The target is an SMI1/KNR4 family protein from Comamonadaceae, or possibly one domain of it. Its binding site is formed by helices and neighboring loops, where nonpolar side chains lie among serines and charged residues. The binder is a nanobody of 112 residues. All structures and effects described here come from computation, and none from experiment.

Target sequence: MPFDVDDRFIDAAESDLQTRFPSTYRAAMRKRNGGAVSTPDDDWEIHPVADSSDRKRLARTLSSVVSETLVARDWPGFPQGAVAIANNGAGDLLVFMPKGEDLGAEVFAWRHDSQELDQIAADFSALS

Starting nanobody: EVQLVESGGGLVQAGGSLRLSCVASGIKHGFLFAAWYRQPPGNERDWVATIVLSVTDYADSVKGRFTVSRDNAKNTLYLQMNSLEPEDTATYYCWDIYRDIWGQGTLVTVSS

Computed backbone of the complex, before any changes:
Amino acid sequence: MPFDVDDRFIDAAESDLQTRFPSTYRAAMRKRNGGAVSTPDDDWEIHPVADSSDRKRLARTLSSVVSETLVARDWPGFPQGAVAIANNGAGDLLVFMPKGEDLGAEVFAWRHDSQELDQIAADFSALS
Amino acid sequence: EVQLVESGGGLVQAGGSLRLSCVASGIKHGFLFAAWYRQPPGNERDWVATIVLSVTDYADSVKGRFTVSRDNAKNTLYLQMNSLEPEDTATYYCWDIYRDIWGQGTLVTVSS
């Protein structure tokens, strides 16, 4: 069972990504910072918000939404401005796409081999 | 290959200040998850400070005297150490927590 996370760490993640998360994602991550979700075709590991409040929380949140997004932005074809919120362990990512200075609420799957980007949910709360 | 190199150590009198640097080669996006540790002579490596995204934390023994910071454009992590005490004598190491890579250390000696 993933831990909760304080708003100050979510705020820090937004600052480091220079954007704002969708409100449903923020509410969900505050209560459950990570974990897994399944779709009919795939299982996804949610990238947690980094939590340095103690060593156990830090150790569990190293593959953070910020660090995984920055790494993904170096990959060919990764959509500009996207934020990577989950992976399937095979190189594919769930992403939010930019909407002005913020992120849109829709969840897309980005397939690294084909570089296709498909909407799979209206917002984060629809996953699971 | 990523390498971390600390510098800025040396001999300083009690009450003095030093600024340590840790330069990373071969990384992108700088230090996101990083820490300073120190190993006093004959002792185990002790935690000093952590910087995780925009959040910093410090060991009680250094709060108010030490400041961790970074300059991601230069791939550099800093530790500003003020009001140094002889008990601060140690080899100081930087740690890139995400990549699990340690520097080789820089020796700080604080004389009375």
């Amino acid at each position: 069972m993933p831990f909760d996370v304080d708003d100050r760490f979510i705020d820090a993640a937004e600052s480091d990504l220079q954007t704002r998360f969708p409100s449903t994602y923020r509410a969900a991550m505050r209560k459950r910072n990570g974990g897994a979700v399944s779709t009919p075709d795939d299982d996804w590991e949610i990238h947690p918000v980094a939590d340095s409040s103690d060593r156990k929380r830090l150790a569990r949140t190293l593959s953070s939404v910020v660090s995984e997004t920055l790494v993904a932005r170096d990959w060919p074809g990764f959509p500009q401005g996207a934020v990577a919120i989950a992976n399937n362990g095979a190189g594919d990512l769930l992403v939010f796409m930019p909407k002005g200075e913020d992120l849109g609420a829709e969840v897309f799957a980005w397939r690294h081999d084909s570089q296709e980007l498909d909407q799979i949910a209206a917002d984060f709360s629809a996953l699971s | 290959e990523v390498q971390l190199v600390e510098s800025g150590g040396g001999l300083v009198q009690a009450g003095g200040s030093l600024r340590l640097s840790c330069v990373a080669s071969g990384i992108k996006h700088g230090f996101l998850f990083a820490a300073w540790y120190r190993q006093p002579p004959g002792n185990e490596r002790d935690w000093v400070a952590t910087i995780v995204l925009s959040v910093t934390d410090y060991a009680d023994s250094v709060k108010g005297r030490f400041t961790v910071s970074r300059d991601n454009a230069k791939n550099t992590l800093y530790l500003q150490m003020n009001s140094l005490e002889p008990e601060d004598t140690a080899t100081y190491y930087c740690w890139d927590i995400y990549r699990d890579i340690w520097g080789q250390g820089t020796l700080v000696t604080v004389s009375s």

Residues are numbered sequentially along each chain, without an antibody numbering scheme. Each design is made from the parent, the best design up to that point, and compared with it. Replacements are always in the nanobody.

The first design carries Val52→Lys in CDR2, where the valine rests against target Ser52 and Leu58. All told, the variant is predicted to bind far more weakly. No reliable bound structure emerges, probably because a long, charged side chain is costly to accommodate beside a leucine.

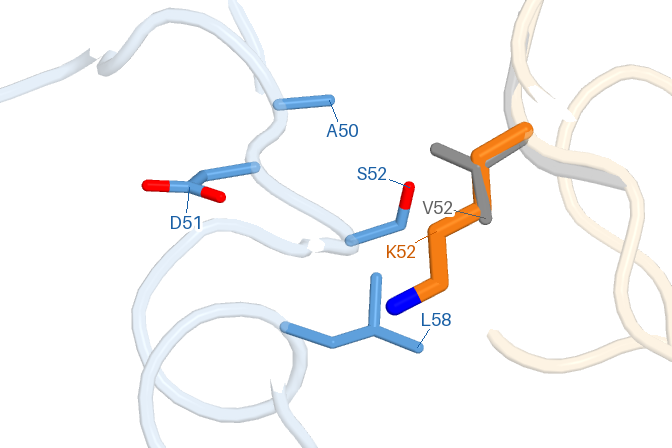
Val52→Lys laid onto the parent's pose near target Ser52 and Leu58, with the old side chain in gray, the new one in orange and target residues in blue. Each close-up shows one of several predicted models, with close polar atoms joined by dashes; a bond that most other predictions lack is treated as absent in the text.

Phe33→Trp enlarges a CDR1 ring that lies against target Ala50, Leu58 and Leu62. The replacement is a large predicted loss for binding. The nanobody can no longer be placed with confidence, which suggests that the fused rings of tryptophan are too broad for this space.

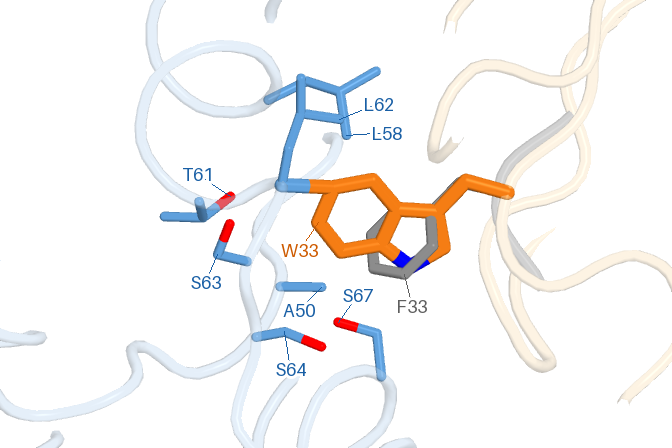
Phe33→Trp with target Ala50, Leu58 and Leu62.

Ser54→Pro changes a CDR2 serine that hydrogen-bonds to target Asp16. The computed outcome for engagement of the target is a severe loss, with no dependable pose. Proline lacks the hydroxyl, but it also removes the backbone NH and restricts the chain, so distortion of the loop may be the greater problem.

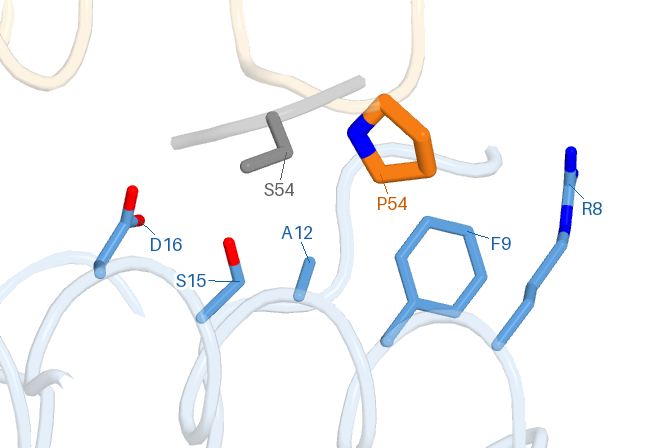
Ser54→Pro with target Ala12, Ser15 and Asp16.

In CDR3, Ile97→Asn alters a side chain in contact with target Leu62. It is expected to leave the nanobody a much weaker binder, and the binding mode becomes uncertain. An amide is presumably a poor partner for leucine, which offers no side-chain hydrogen bonds to replace those made with water.

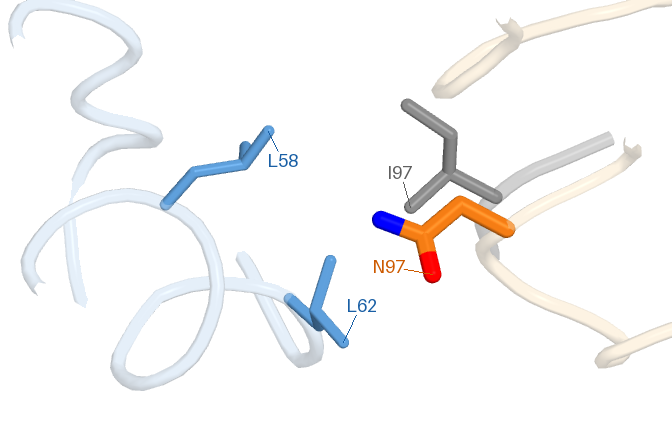
Ile97→Asn with target Leu58 and Leu62.

Val52→Gln returns to the valine beside target Ser52 and Leu58. The modelled effect is strongly unfavorable for binding, again without a trustworthy complex. Since neutral glutamine fares like lysine, charge is unlikely to be the whole explanation; the position seems to need a compact, nonpolar group.

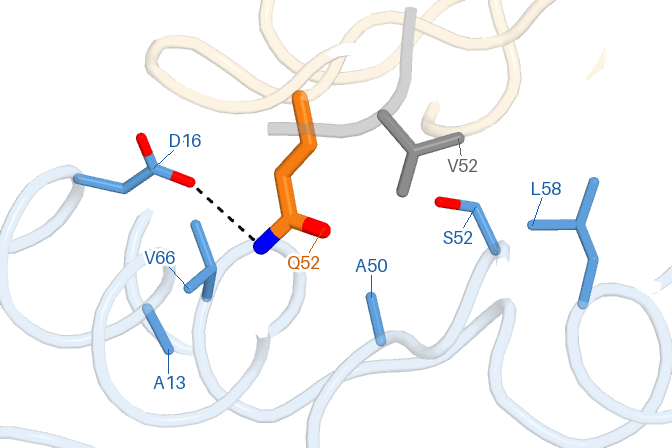
Val52→Gln with target Ala50, Ser52 and Leu58.

Leu53→Val + Asp57→Pro changes CDR2 at a leucine that meets target Val66 and an aspartate that only grazes target Ser52. The variant's affinity is estimated to be far below the parent's. No convincing pose is found. Either the shorter side chain or the stiffer backbone could be responsible, and this design cannot separate them.

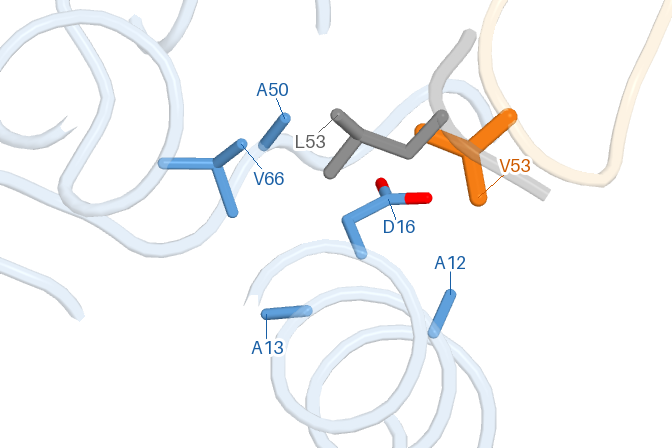
Leu53→Val with target Ala12, Ala13, Asp16 and Val66.

Phe33→Tyr + Val55→Ile alters the ring against target Ala50, Leu58 and Leu62, along with a CDR2 valine against target Phe9. Taken together, the variant is predicted to bind more strongly, and it becomes the parent. Tyr33 keeps Ala50 and Leu62 and hydrogen-bonds to target Ser64 and the backbone of Leu62, while the nanobody's Ile97 picks up Leu58. Ile55 reaches target Ala12 as well as Phe9. The new polar bonds and the wider nonpolar contact are both plausible contributors. The bond from the nanobody's Ser54 to Asp16 disappears, so it is evidently dispensable.

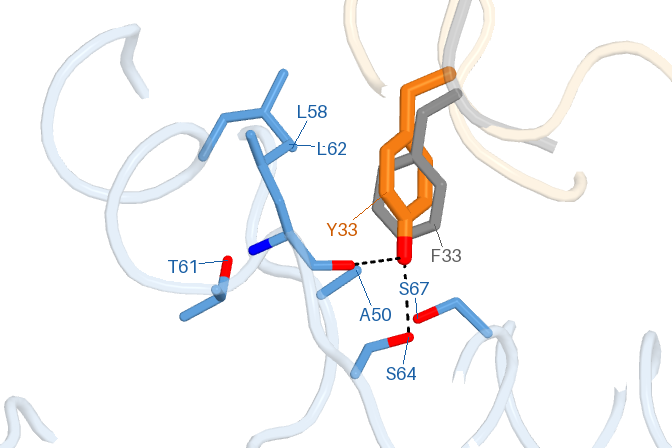
Phe33→Tyr with target Ala50, Leu58, Leu62 and Ser64.

Leu32→Arg replaces a CDR1 leucine that now touches target Ser67 and Leu70. This is a predicted gain for binding, and the new parent includes it. Arg32 retains Leu70 and forms a salt bridge with target Asp16. The nanobody's Leu53 also settles against target Ala12, Ala13 and Asp16, although Tyr33 gives up its bond to the Leu62 backbone. Arginine probably suits the spot because its hydrocarbon stem can lie on the leucine while its charged tip reaches the carboxylate.

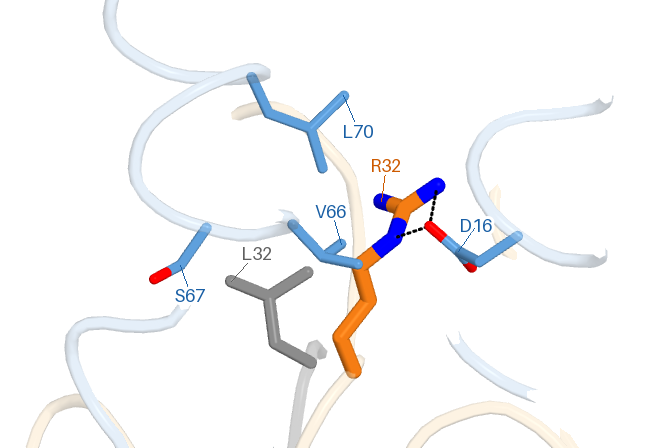
Leu32→Arg with target Asp16, Ser67 and Leu70.

Arg32→Trp + Ile97→Val changes that arginine, paired with target Asp16, and the isoleucine against target Leu58 and Leu62. The predicted result for engagement of the target is a large loss. Trp32 lies on Ser67 and Leu70 with no salt bridge, and Val97 keeps only Leu58. The nanobody's His29 also loses its hold on target Leu70 and Asp74. Tyr33 and Ser54 regain earlier hydrogen bonds, apparently without compensating, and the loss cannot be assigned to either replacement alone.

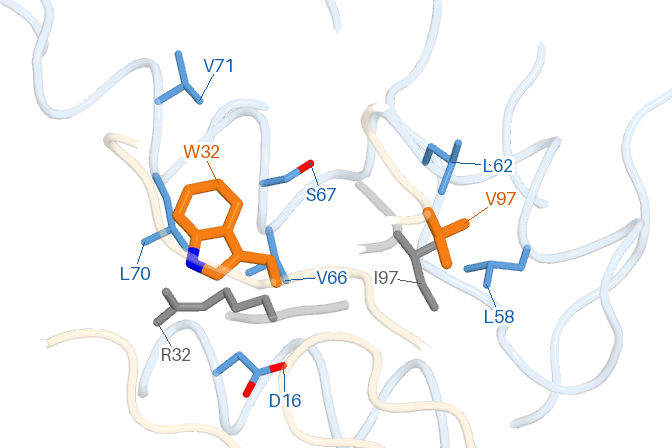
Arg32→Trp + Ile97→Val with target Asp16, Leu58, Leu62, Ser67 and Leu70.

Tyr33→Met + Ser54→Thr replaces the tyrosine that contacts target Ala50, Leu62 and Ser64, and a serine now at the fringe near target Ala12. The pair is expected to leave the nanobody about as good a binder, and the parent is kept. Met33 touches only Leu62, Thr54 remains peripheral, and Ile97 loses Leu62. A salt bridge appears between the nanobody's Arg70 and target Asp16 and may offset these losses. The ring at position 33 is therefore not indispensable, at least in this combination.

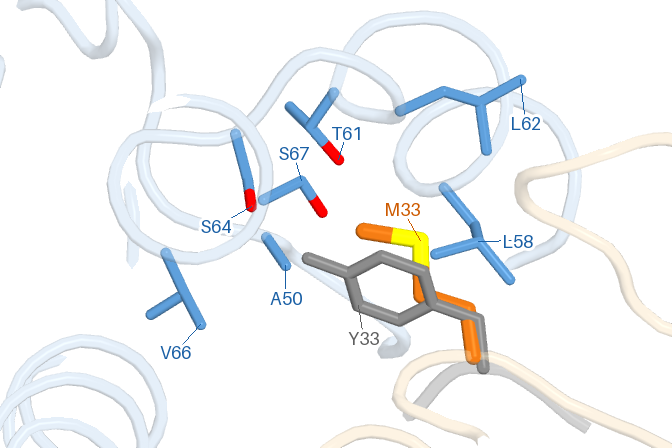
Tyr33→Met with target Ala50, Leu62 and Ser64.

Tyr98→Met changes a CDR3 ring that rests on target Leu62 and Ser67. The computed effect is unfavorable for binding. Methionine merely brushes Ser67, suggesting that a slender, flexible chain cannot cover the surface as a flat ring does.

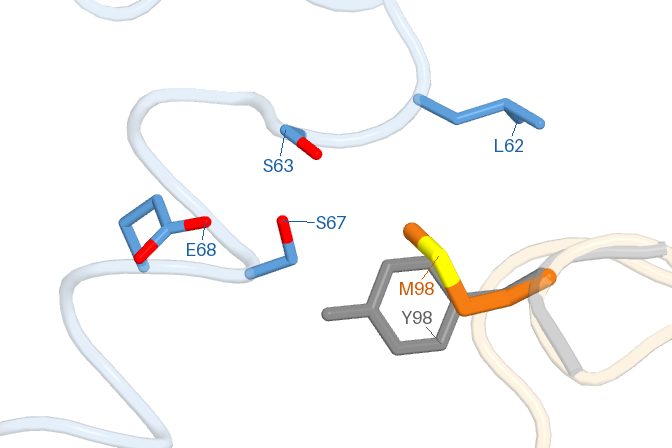
Tyr98→Met with target Leu62 and Ser67.

Tyr98→Trp replaces the same ring over target Leu62 and Ser67. The variant's affinity is estimated to be higher than the parent's, and it is carried forward. Trp98 leaves Leu62 and spreads across target Ser67, Leu70 and Val71. These lie on one face of a helix, and the broad indole probably buries more of its nonpolar surface.

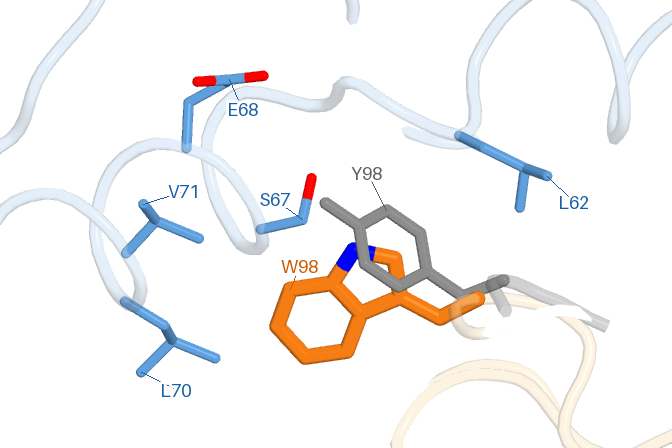
Tyr98→Trp with target Leu62, Ser67, Leu70 and Val71.

Arg32→Tyr changes the residue that leans on target Leu70 and pairs with Asp16. On balance, this variant is predicted to bind more weakly. Tyrosine still touches both residues but cannot form the salt bridge, which implies that the positive charge contributes something beyond filling the space.

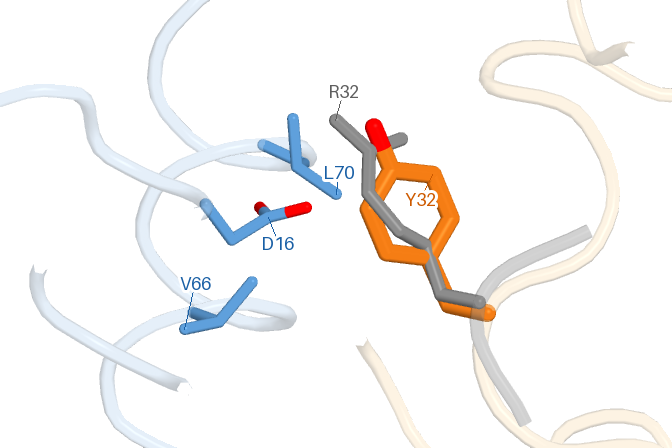
Arg32→Tyr with target Asp16 and Leu70.

His29→Ala + Trp98→Asn involves both CDR1 and CDR3. The histidine rests on target Leu70 and hydrogen-bonds to its backbone and to Asp74, while the tryptophan covers target Ser67, Leu70 and Val71. The combination is a major loss for binding in the prediction, and no credible complex remains. Both replacements remove a ring from the same helix, though their separate costs are unknown.

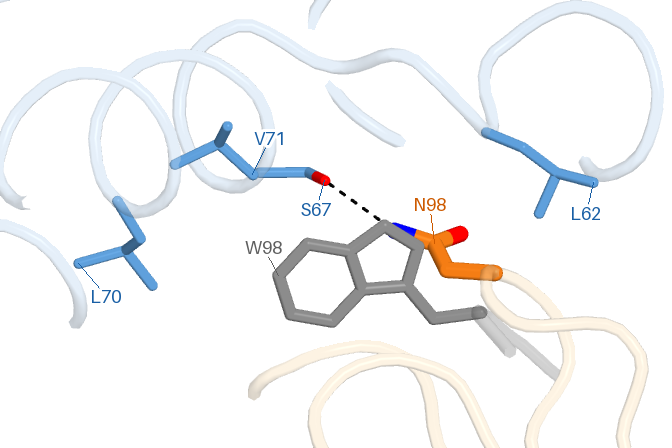
Trp98→Asn with target Ser67, Leu70 and Val71.

Arg32→Asn again replaces the arginine between target Asp16 and Leu70. The modelled outcome for engagement of the target is a steep loss. Asparagine scarcely reaches Leu70 and makes no salt bridge, and the nanobody's Leu53 loses target Ala12, Ala13 and Asp16, despite added contacts at His29 and Tyr33. Tyrosine lacked only the charge; asparagine also lacks the reach, which may explain its larger penalty.

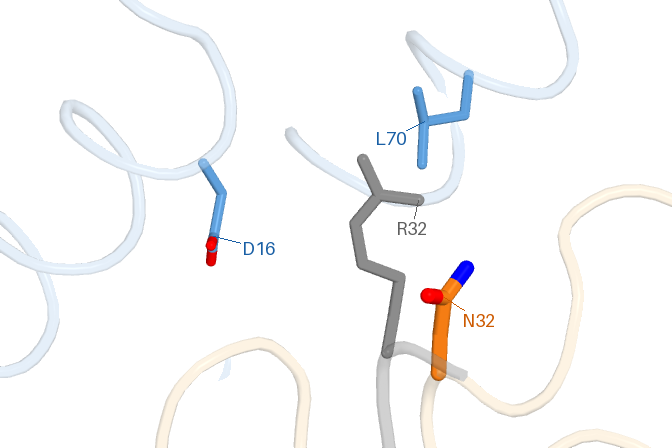
Arg32→Asn with target Asp16 and Leu70.

Trp98→Ile exchanges the indole on target Ser67, Leu70 and Val71 for a branched aliphatic group. It is predicted to leave the nanobody a weaker binder. Ile98 only skims target Leu62 and Ser67; nearby, Tyr33 loses Ser67 and Leu53 loses target Ala13. As with methionine, hydrophobicity without a broad ring appears insufficient.

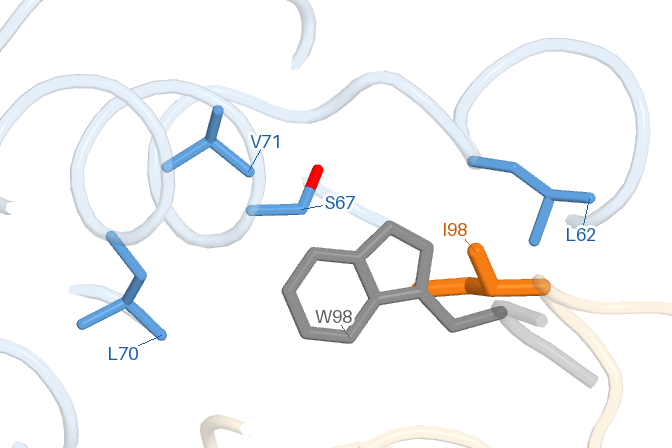
Trp98→Ile with target Leu62, Ser67, Leu70 and Val71.

Leu53→Val, this time alone, shortens a side chain that contacts target Ala12, Ala13, Asp16 and Val66. The predicted effect is strongly unfavorable for binding. Valine keeps Ala12 and Asp16 but misses Ala13 and Val66, while Tyr33 loses target Ser67 and Trp98 loses Val71. Leucine's length seems to bridge two target helices and help seat the neighboring loops.

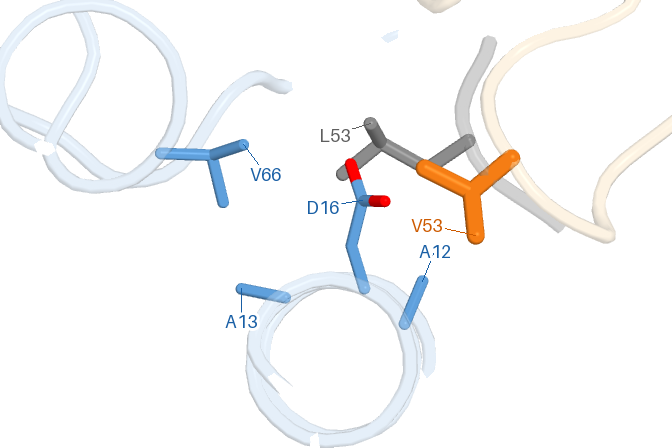
Leu53→Val with target Ala12, Ala13, Asp16 and Val66.

His29→Ile replaces the histidine that lies on target Leu70 and bonds to its backbone and to Asp74. The variant's affinity is estimated to be much lower than the parent's, and its placement is uncertain. Isoleucine could supply nonpolar contact, but its side chain cannot make the hydrogen bonds, which is the likely deficit.

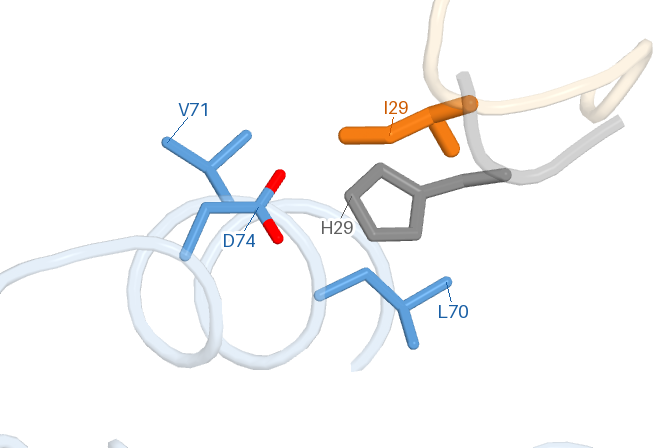
His29→Ile with target Leu70, Val71 and Asp74.

His29→Met puts a flexible chain in place of the same ring at target Leu70 and Asp74. This variant is predicted to bind far more weakly, with no well-defined pose. Branched and unbranched nonpolar side chains thus fare alike, pointing to the imidazole's combination of flat shape and hydrogen bonding.

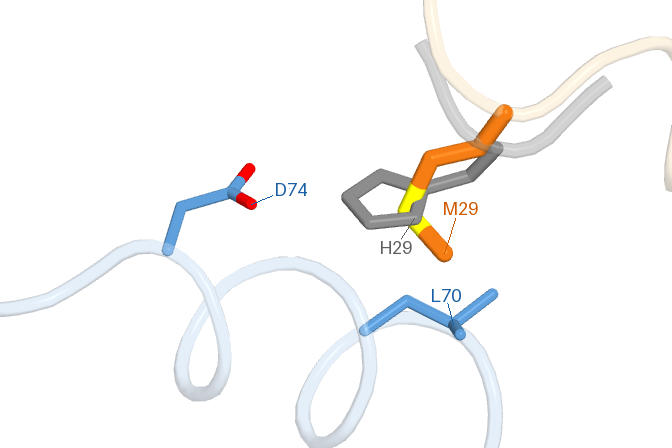
His29→Met laid onto the parent's pose near target Leu70 and Asp74.

The best design overall carries Leu32→Arg + Phe33→Tyr + Val55→Ile + Tyr98→Trp. It is predicted to bind far better than the starting nanobody, and its interface is modelled with confidence.

Final nanobody: EVQLVESGGGLVQAGGSLRLSCVASGIKHGFRYAAWYRQPPGNERDWVATIVLSITDYADSVKGRFTVSRDNAKNTLYLQMNSLEPEDTATYYCWDIWRDIWGQGTLVTVSS

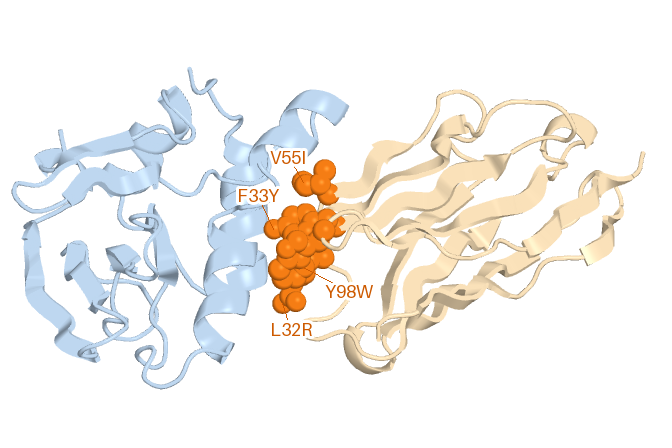
The whole final complex, with the target in pale blue, the nanobody in pale orange and the side chains that differ from the start as orange spheres.

For this target, the predictions favor a nonpolar center with well-placed polar anchors. In CDR1, they favor histidine at position 29 for target Leu70 and Asp74, and a long, positive arginine at 32 for target Asp16. Tyrosine serves at 33, although its gain came together with isoleucine at 55, against target Phe9 and Ala12, and methionine is tolerated in one combination. In CDR2, a compact valine at 52 suits target Leu58, and a full-length leucine at 53 spans target Ala13 and Val66. In CDR3, isoleucine at 97 suits target Leu62, and a broad aromatic at 98, preferably tryptophan, covers target Ser67, Leu70 and Val71. Framework Tyr37 hydrogen-bonds to target Arg55 but was never varied.

The predictions disfavor aliphatic side chains at 29 and 98, loss of the charge at 32, tryptophan at 33, polar replacements at 52 and 97, a shortened side chain at 53, and proline at 54.